# Reshaping a nanobody against isochorismatase, one variant at a time

The target is isochorismatase, or possibly one domain of it. The binder is a nanobody of 120 residues.

Target sequence: MSQGKLIYDIADFYAEIAAILRITTEELAEFESPQEAGVDSVRLLTLSEKWRKRGIDVSFMELAERPGFTAWWELLSARMPVTECEHP

Starting binder sequence: QVQLQESGGGLVQPGGSLRLSCAASGLTFGLNSFSWYRQAPGKERELVATTDSATGTPQYADSVKGRFTISRDNAKNTVSLQMNSLKPEDTAVYYCNLFVLSRGSAQRYWGQGTQVTVSS

Computed backbone of the complex, before any changes:
Amino acid sequence: MSQGKLIYDIADFYAEIAAILRITTEELAEFESPQEAGVDSVRLLTLSEKWRKRGIDVSFMELAERPGFTAWWELLSARMPVTECEHP
Amino acid sequence: QVQLQESGGGLVQPGGSLRLSCAASGLTFGLNSFSWYRQAPGKERELVATTDSATGTPQYADSVKGRFTISRDNAKNTVSLQMNSLKPEDTAVYYCNLFVLSRGSAQRYWGQGTQVTVSS
């Protein structure tokens, strides 16, 4: 419910996929890819929308093109908002 | 089994600097993230900084942005936290954390913690 966490790491990413599939992260770890684990087009669209709301500008098509958890994380990590070095 | 050992804590005056280090043994290549957490007396443990094996892109808590820098050295399996312009509110036990995603397992590992005290 709380949305105050600013940092989004690999564990958050992995847990979010597990949650949309309604399985545990240990169960998700049995699969080599989100697609193998059962992420269908509806779930993929939902995930892309959730990530875009976090400011991670990824599309349904970009995720659909990429096999595997690592390729997804690489995409998300590259699209995270960049913090300029003018903060205090 | 992965084990983490922190070092570099100590007592420092406000405005000073410290560099924390964390060495991981047993770490294999793969998707993982190193993080630094801290816990001040009477407060919940909070995530301070993190970096990942895929891109190395760092993320920081707002309270430390511009003052702290996380870096990792994959050849030595270490992560460091350079802490500059330290303030009394940075006083806490700092914990190294590693999250590892591997076939059949998603595991977190914690170090024992190192005390950082900022006091005049």

Every structure and every binding effect described here was computed, not measured, so each is a prediction and not a fact about real molecules.

The starting design sat on a mostly helical face of the target. From CDR1, binder L31 rested on the target's I10, T70 and W73, with binder S33 also against I10. In CDR2, binder D52 hydrogen-bonded to the target's W73 and S77, T55 bonded to S77, A54 lay against E74, and Q59 met I7 and the backbone of Y8. Framework residues L47 and D62 touched the target's I7 and L6. In CDR3, binder F99 covered the target's I10 and A11, L101 and A106 met Y14, R103 formed a salt bridge with E32, and the backbone of G104 bonded to the backbone of A29.

Each variant below was built on the template, meaning the best design so far. A variant replaced the template only if it was predicted to bind better.

## 1. Q59L

Binder Q59, in CDR2, lay against the target's I7 and hydrogen-bonded through its side chain to the backbone of Y8. The edit swapped this polar side chain for a greasy one of similar size.

With Q59L present, the binder's hold on the target was predicted to loosen, so the template stayed as it was. The model settled on no reliable placement for L59. A likely reason is that leucine's side chain cannot hydrogen-bond, so the link to Y8 could not be kept.

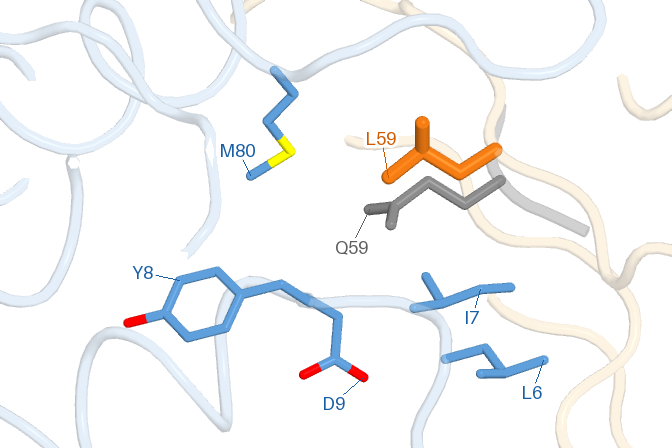
Close-up of Q59L beside the target's L6, I7, Y8, D9 and M80, with the old side chain gray, the new one orange and the target blue. The close-ups each come from a single predicted structure, whose polar contacts are dashed; the discussion ignores those that don't recur across predictions.

## 2. N32K + L101Y

Binder N32, in CDR1, only grazed the target's I10. Binder L101, in CDR3, sat against the target's Y14. One edit brought in a positive charge, the other a large aromatic ring.

N32K + L101Y was predicted to weaken binding by a wide margin, and the template was kept. Neither new side chain could be placed with confidence, so the model offers no contacts to explain the drop, and the pair leaves the blame unassigned.

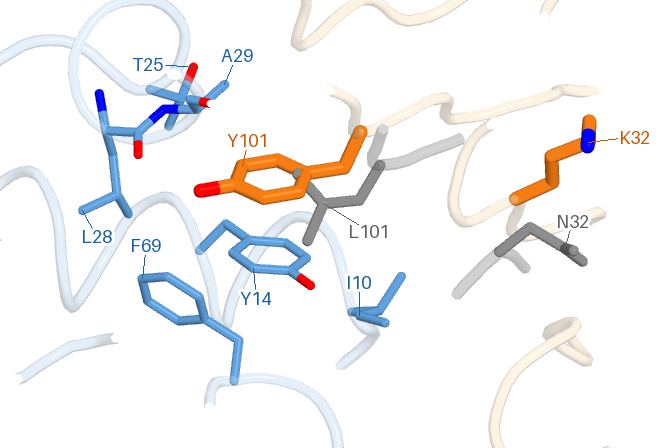
Close-up of N32K and L101Y near the target's I10, Y14, T25, L28, A29 and F69.

## 3. S33A + A54L

Binder S33, in CDR1, touched the target's I10, and binder A54, in CDR2, touched E74. The first edit removed a hydroxyl; the second enlarged a small nonpolar side chain.

Following S33A + A54L, this binder was predicted to bind the target more weakly, and the template did not change. L54 did reach the target's I10, T70 and W73, but A33 now only brushed I10 and the whole binder shifted. Binder D52 and T55 both lost their hydrogen bonds to the target's S77. Those losses may have outweighed the new nonpolar contact, though the pair cannot show which edit caused them.

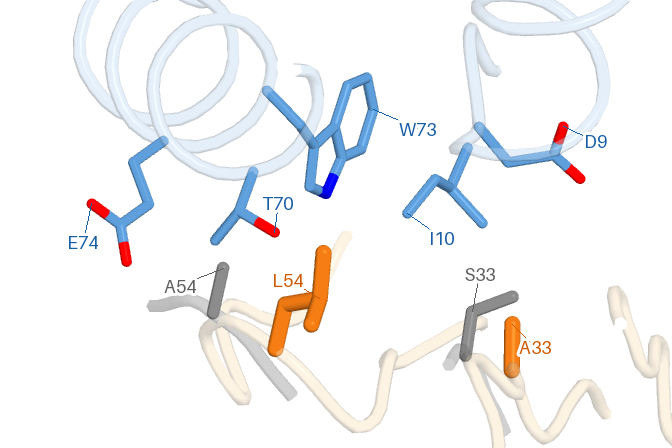
Close-up of S33A and A54L with the target's D9, I10, T70, W73 and E74.

## 4. S33R + S105E

Binder S33 was still against the target's I10, while binder S105, in CDR3, skimmed A29. Both edits replaced a small polar residue with a long charged one.

Here is what S33R + S105E was predicted to do to this binder: it lowered affinity sharply. The template carried on unaltered. The model could not place either residue reliably. Bulk and charge beside the nonpolar I10 and A29 may have been poorly tolerated, but the two edits were not separated.

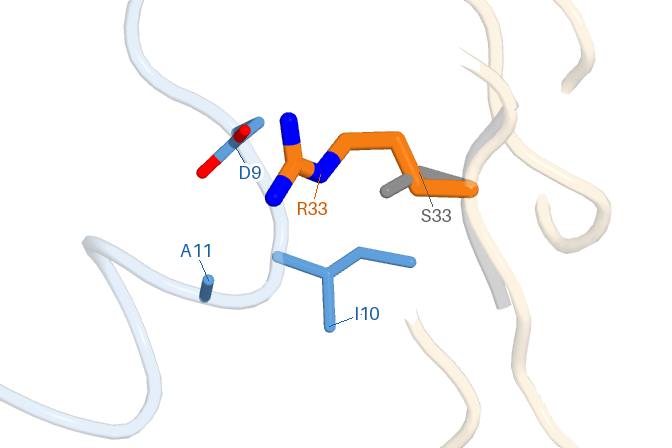
Close-up of S33R, laid onto the earlier design's pose, with the target's D9, I10 and A11.

## 5. L101I + R108S

Binder L101 touched the target's Y14, and binder R108, also in CDR3, passed close to D9 and A11. The edits changed the shape of one nonpolar side chain and removed the positive charge of the other residue.

Provided L101I + R108S was present, the binder's hold was predicted to loosen greatly, leaving the template in place. No trustworthy position emerged for either residue. Losing a positive charge near the target's acidic D9 may have hurt, but the L101I edit is an equally open suspect.

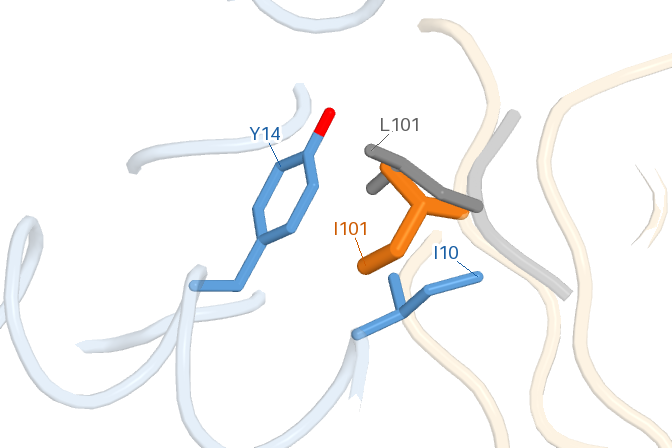
Close-up of L101I with the target's I10 and Y14.

## 6. F99I + L101D

Binder F99, in CDR3, covered the target's I10 and A11, and its neighbor L101 sat on Y14. One edit removed an aromatic ring, and the other put a negative charge in place of a nonpolar side chain.

F99I + L101D was predicted to weaken binding severely, and the template remained. Again, the new residues had no dependable placement. Both edits cut into the nonpolar surface that CDR3 offered, which may be why the pair fared badly.

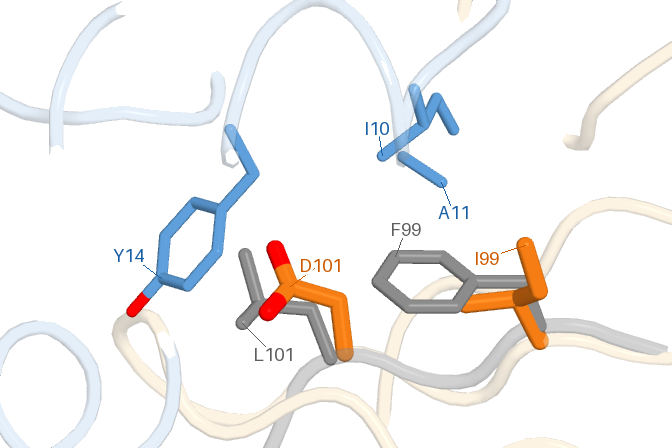
Close-up of F99I and L101D, laid onto the earlier design's pose, with the target's I10, A11 and Y14.

## 7. S53N + T57R

Binder S53, in CDR2, had no lasting contact with the target. Binder T57, in the same loop, just grazed the target's S77. The edits gave the first a larger polar side chain and the second a long, positively charged one.

Following S53N + T57R, this binder was predicted to bind the target more strongly, and the variant became the new template. N53 still touched nothing steadily, but the side chain of R57 hydrogen-bonded to the backbone of the target's S77. Binder D52 and T55 gave up their own bonds to S77. Arginine's longer reach may account for the gain, though the edits were never tested apart.

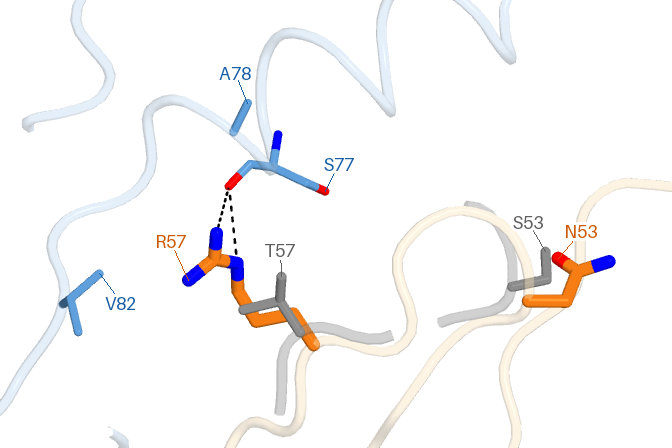
Close-up of S53N and T57R with the target's S77, A78 and V82.

## 8. L31I + L101K

In the new template, binder L31 lay against the target's I10 and W73, and L101 against Y14. The edits exchanged one nonpolar side chain for a branched relative and the other for a charged lysine.

Here is what L31I + L101K was predicted to do to this binder: it lowered affinity by a large margin, so both edits were dropped. I31 kept I10 but traded W73 for T70. K101 touched the target's Y14 and A29, and binder F99 gained Y14, while D52 lost I10. Contact persisted, so one possible cost is burying lysine's charge against nonpolar atoms.

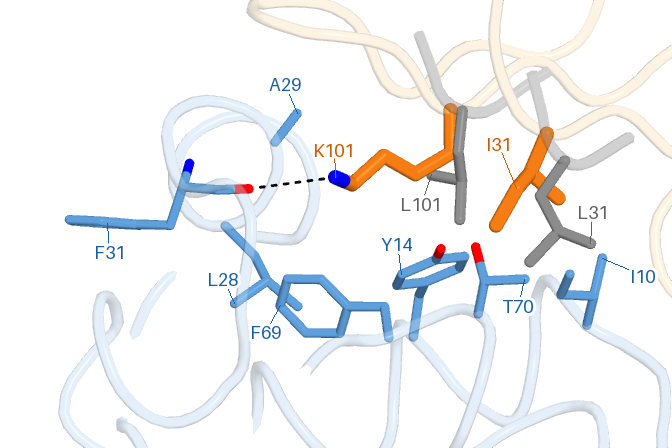
Close-up of L31I and L101K with the target's I10, Y14, L28, A29, F31, F69 and T70.

## 9. L31F

Binder L31 again started against the target's I10 and W73. This edit, made alone, put a bulkier aromatic ring there.

With L31F in place, the binder's hold was predicted to loosen greatly, and the template kept its leucine. F31 touched the same two target residues, but binder D52 lost its contact with I10. The larger ring may have crowded its neighbors; the contacts alone do not explain so big a drop.

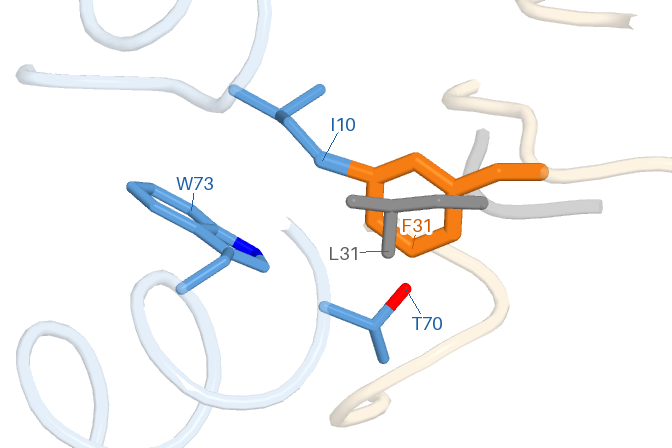
Close-up of L31F with the target's I10, T70 and W73.

## 10. P58K

Binder P58, in CDR2, skimmed the target's E86 at the edge of the interface. The edit placed a positive charge near that acidic residue.

P58K was predicted to have almost no effect on binding, and the template was not replaced. K58 did no more than skim E86, so its opposite charge seems to have found little to hold. The modelled bond from binder R57 to S77 disappeared, as did D52's contact with I10, yet the prediction barely moved.

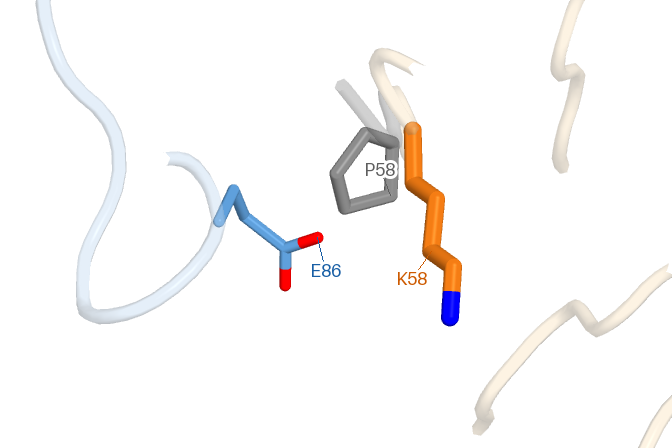
Close-up of P58K with the target's E86.

## 11. P58H + G104N

Binder P58 was at its spot near the target's E86, and the backbone of binder G104, in CDR3, bonded to the backbone of A29. The edits brought in a histidine and gave the glycine a polar side chain.

Following P58H + G104N, this binder was predicted to bind far more weakly, and the template held its place. H58 had no steady contact. N104 kept the backbone bond to A29, binder F99 gained Y14 and R103 gained contact with E32, while R57 lost its bond to S77. These contacts do not account for the size of the loss.

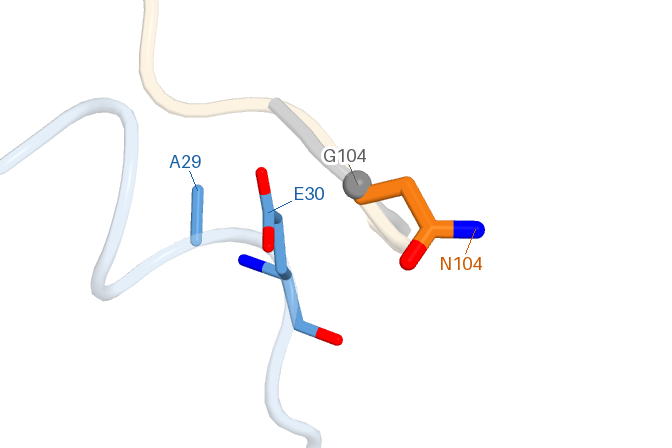
Close-up of G104N with the target's A29 and E30.

## 12. L101D

Binder L101 sat on the target's Y14. Here the aspartate edit was tried on its own, in the newer template.

Here is what L101D was predicted to do to this binder: it lowered affinity, and the template went forward without it. D101 hydrogen-bonded to Y14 and also touched A29, while binder F99 gained Y14. Despite those contacts, a negative charge was probably costly to settle against largely nonpolar surface.

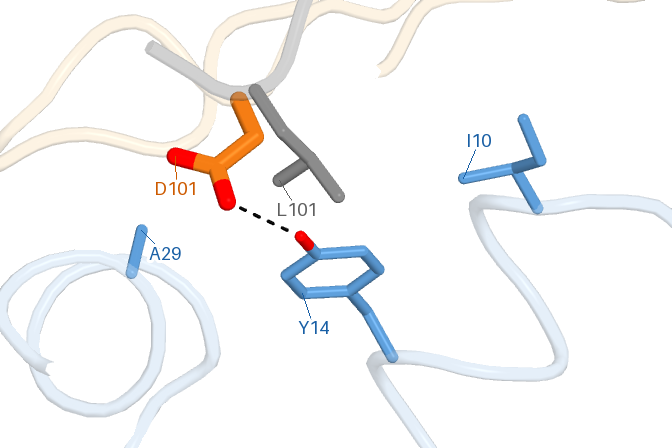
Close-up of L101D with the target's I10, Y14 and A29.

## 13. A54L

Binder A54, in CDR2, only brushed the target's W73 and E74 in this template. The edit returned here without S33A.

Provided A54L was present, the binder's hold was predicted to tighten, and the variant became the template. L54 lay firmly against the target's T70, W73 and E74. Binder L31 gained Y14 and L101 gained A29, while D52 lost I10. Leucine's larger nonpolar surface likely filled space that alanine had left open. The earlier pairing with S33A was built on a different template, so the contrast does not convict S33A.

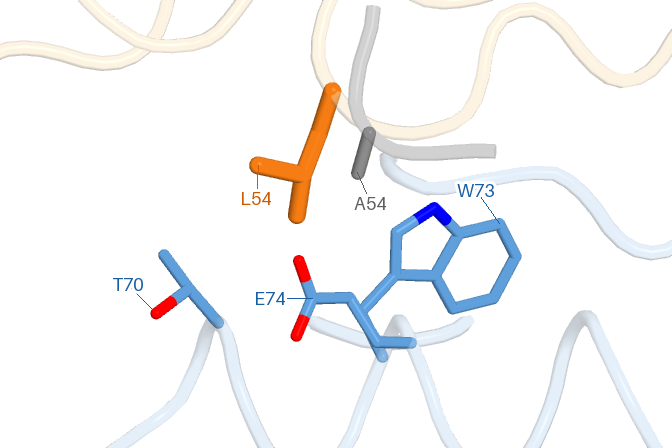
Close-up of A54L with the target's T70, W73 and E74.

## 14. T50D

Binder T50, at the start of CDR2, passed near the target's I7 and D9. The edit made it negatively charged.

T50D was predicted to weaken binding, so threonine stayed in the template. D50 touched I7 but stood close to the target's D9, and repulsion between like charges is the likely problem. Binder L31 lost Y14, L54 lost W73 and L101 lost A29, although D52 regained I10.

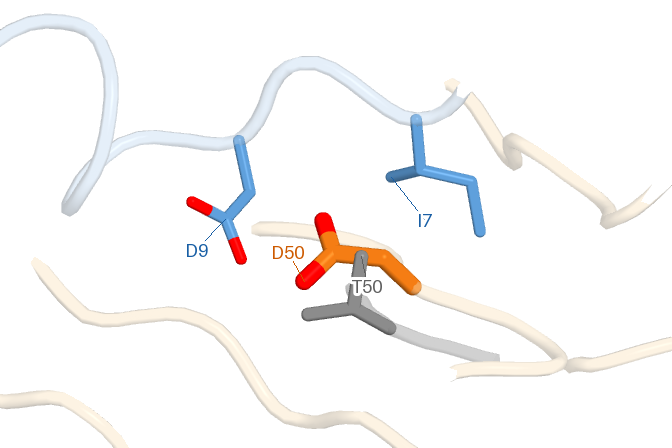
Close-up of T50D with the target's I7 and D9.

## 15. L54P + T55I

Binder L54 now covered the target's T70, W73 and E74, and its neighbor T55 touched E74 and S77. The edits put a rigid proline at one position and a nonpolar isoleucine at the next.

Following L54P + T55I, this binder was predicted to bind much more weakly, and the template was retained. Neither residue had a clear placement. Proline offers less nonpolar surface than leucine, which may have mattered, but T55I could share the blame.

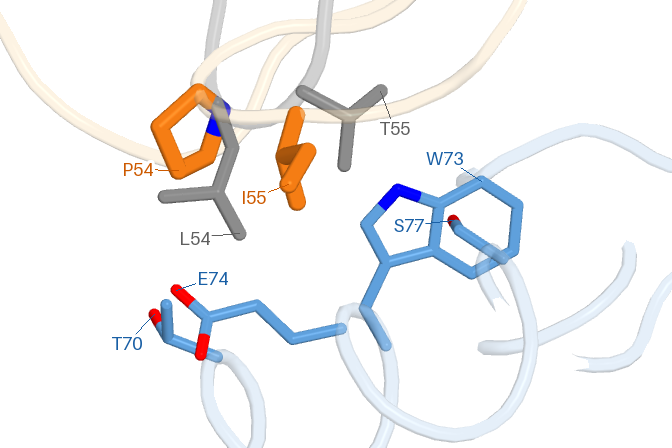
Close-up of L54P and T55I with the target's T70, W73, E74 and S77.

## 16. S33Y + D52I

Binder S33 grazed the target's I10, and binder D52 hydrogen-bonded to W73. One edit added a large ring; the other removed a charge.

Here is what S33Y + D52I was predicted to do to this binder: it lowered affinity heavily, and neither edit was kept. The model gave no firm position for either. Isoleucine's side chain cannot replace aspartate's hydrogen bond, a plausible part of the loss, with Y33's bulk another.

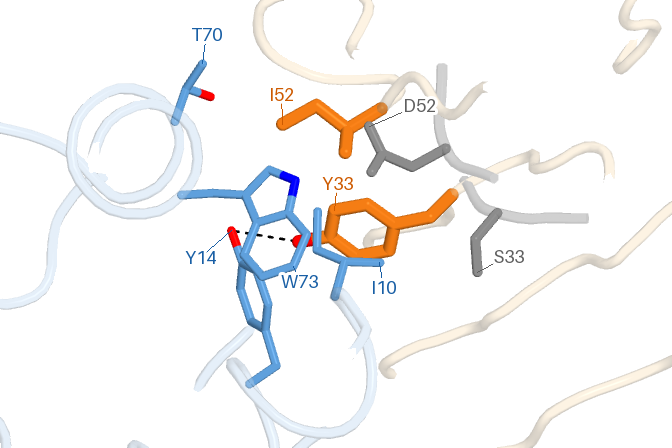
Close-up of S33Y and D52I with the target's I10, Y14, T70 and W73.

## 17. Q59L

Binder Q59 still touched the target's I7 and bonded to the backbone of Y8. The first edit of this series was tried again on the improved template.

With Q59L present, the binder's hold was predicted to loosen greatly, and glutamine stayed. This time L59 had a visible placement, against the target's I7 and M80. The bond to Y8 was gone, and binder L54 and T55 lost E74 and S77 respectively. Added nonpolar contact apparently did not repay the lost hydrogen bond.

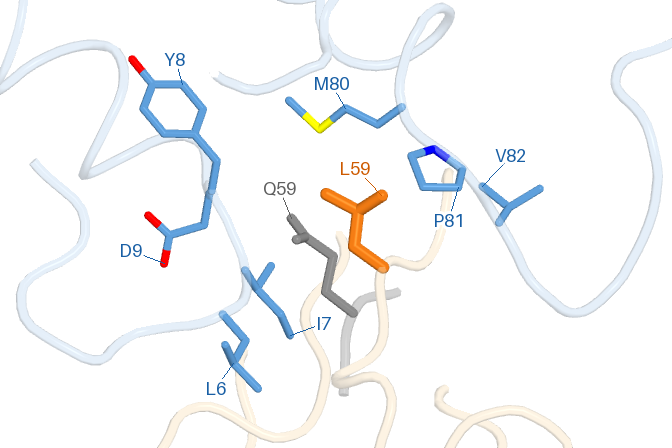
Close-up of Q59L with the target's L6, I7, Y8, D9, M80, P81 and V82.

## 18. L31I + G104T

Binder L31 now touched the target's I10, Y14 and T70, and the backbone of G104 bonded to that of A29. The edits put branched side chains at both positions.

L31I + G104T was predicted to weaken binding strongly, and the template stood. I31 kept only I10, and T104 had no steady contact, so the backbone bond to A29 was gone. Either loss could have contributed.

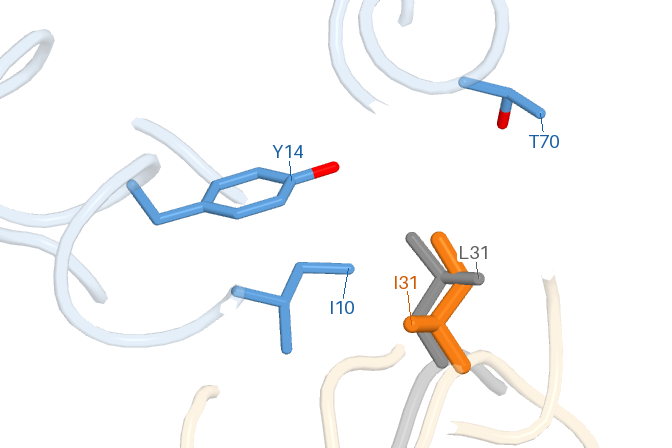
Close-up of L31I with the target's I10, Y14 and T70.

## The final design

The best design overall was the template from the A54L variant, carrying S53N + T57R + A54L. It was predicted to bind far more strongly than the starting design, with moderate confidence in its modelled interface.

Final binder sequence: QVQLQESGGGLVQPGGSLRLSCAASGLTFGLNSFSWYRQAPGKERELVATTDNLTGRPQYADSVKGRFTISRDNAKNTVSLQMNSLKPEDTAVYYCNLFVLSRGSAQRYWGQGTQVTVSS

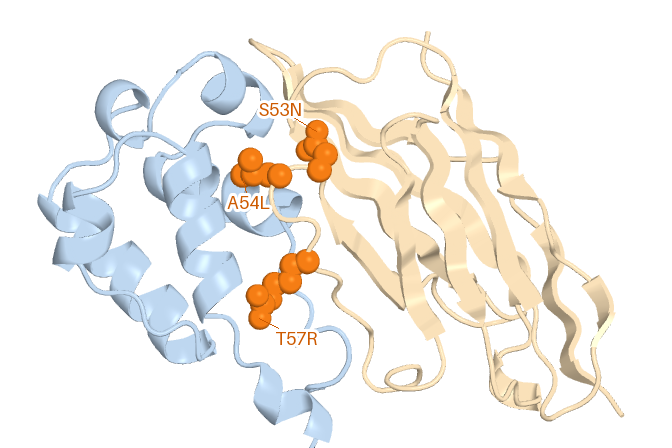
The whole final complex, with the target pale blue, the binder pale orange and the side chains that differ from the start shown as orange spheres.

## What this target wants from a binder

The predictions favor a nonpolar center with well-placed polar contacts around it. At binder position 54, they favor leucine over alanine, to cover the target's T70, W73 and E74. At 31, leucine is preferred: phenylalanine fared much worse alone, and isoleucine failed only in company. At 101, leucine is again the safest choice. Aspartate weakened the design by itself, while tyrosine, isoleucine and lysine were tested only in pairs. F99, against I10 and A11, is worth keeping, though its one replacement was also paired.

Around that center, Q59 has the clearest polar role, since leucine was worse there in both templates. D52, bonded to W73, and G104, whose backbone meets A29, look worth preserving, but no edit at either was tested alone. R103 was never changed, and its salt bridge with E32 is a sensible feature to leave intact. Arginine at 57 came with a gain, shared with N53, but its modelled bond to S77 vanished in the P58K variant at almost no predicted cost, so that bond may not be the whole story.

The predictions advise against negative charge at binder position 50, near the target's D9, and against charge at 101. They also suggest caution with large residues at 33, where arginine and tyrosine both appeared in much weaker pairs. The broader lesson is that gaining a contact is not the same as gaining affinity: L101D and the second Q59L both made new contacts and were still predicted to bind less well.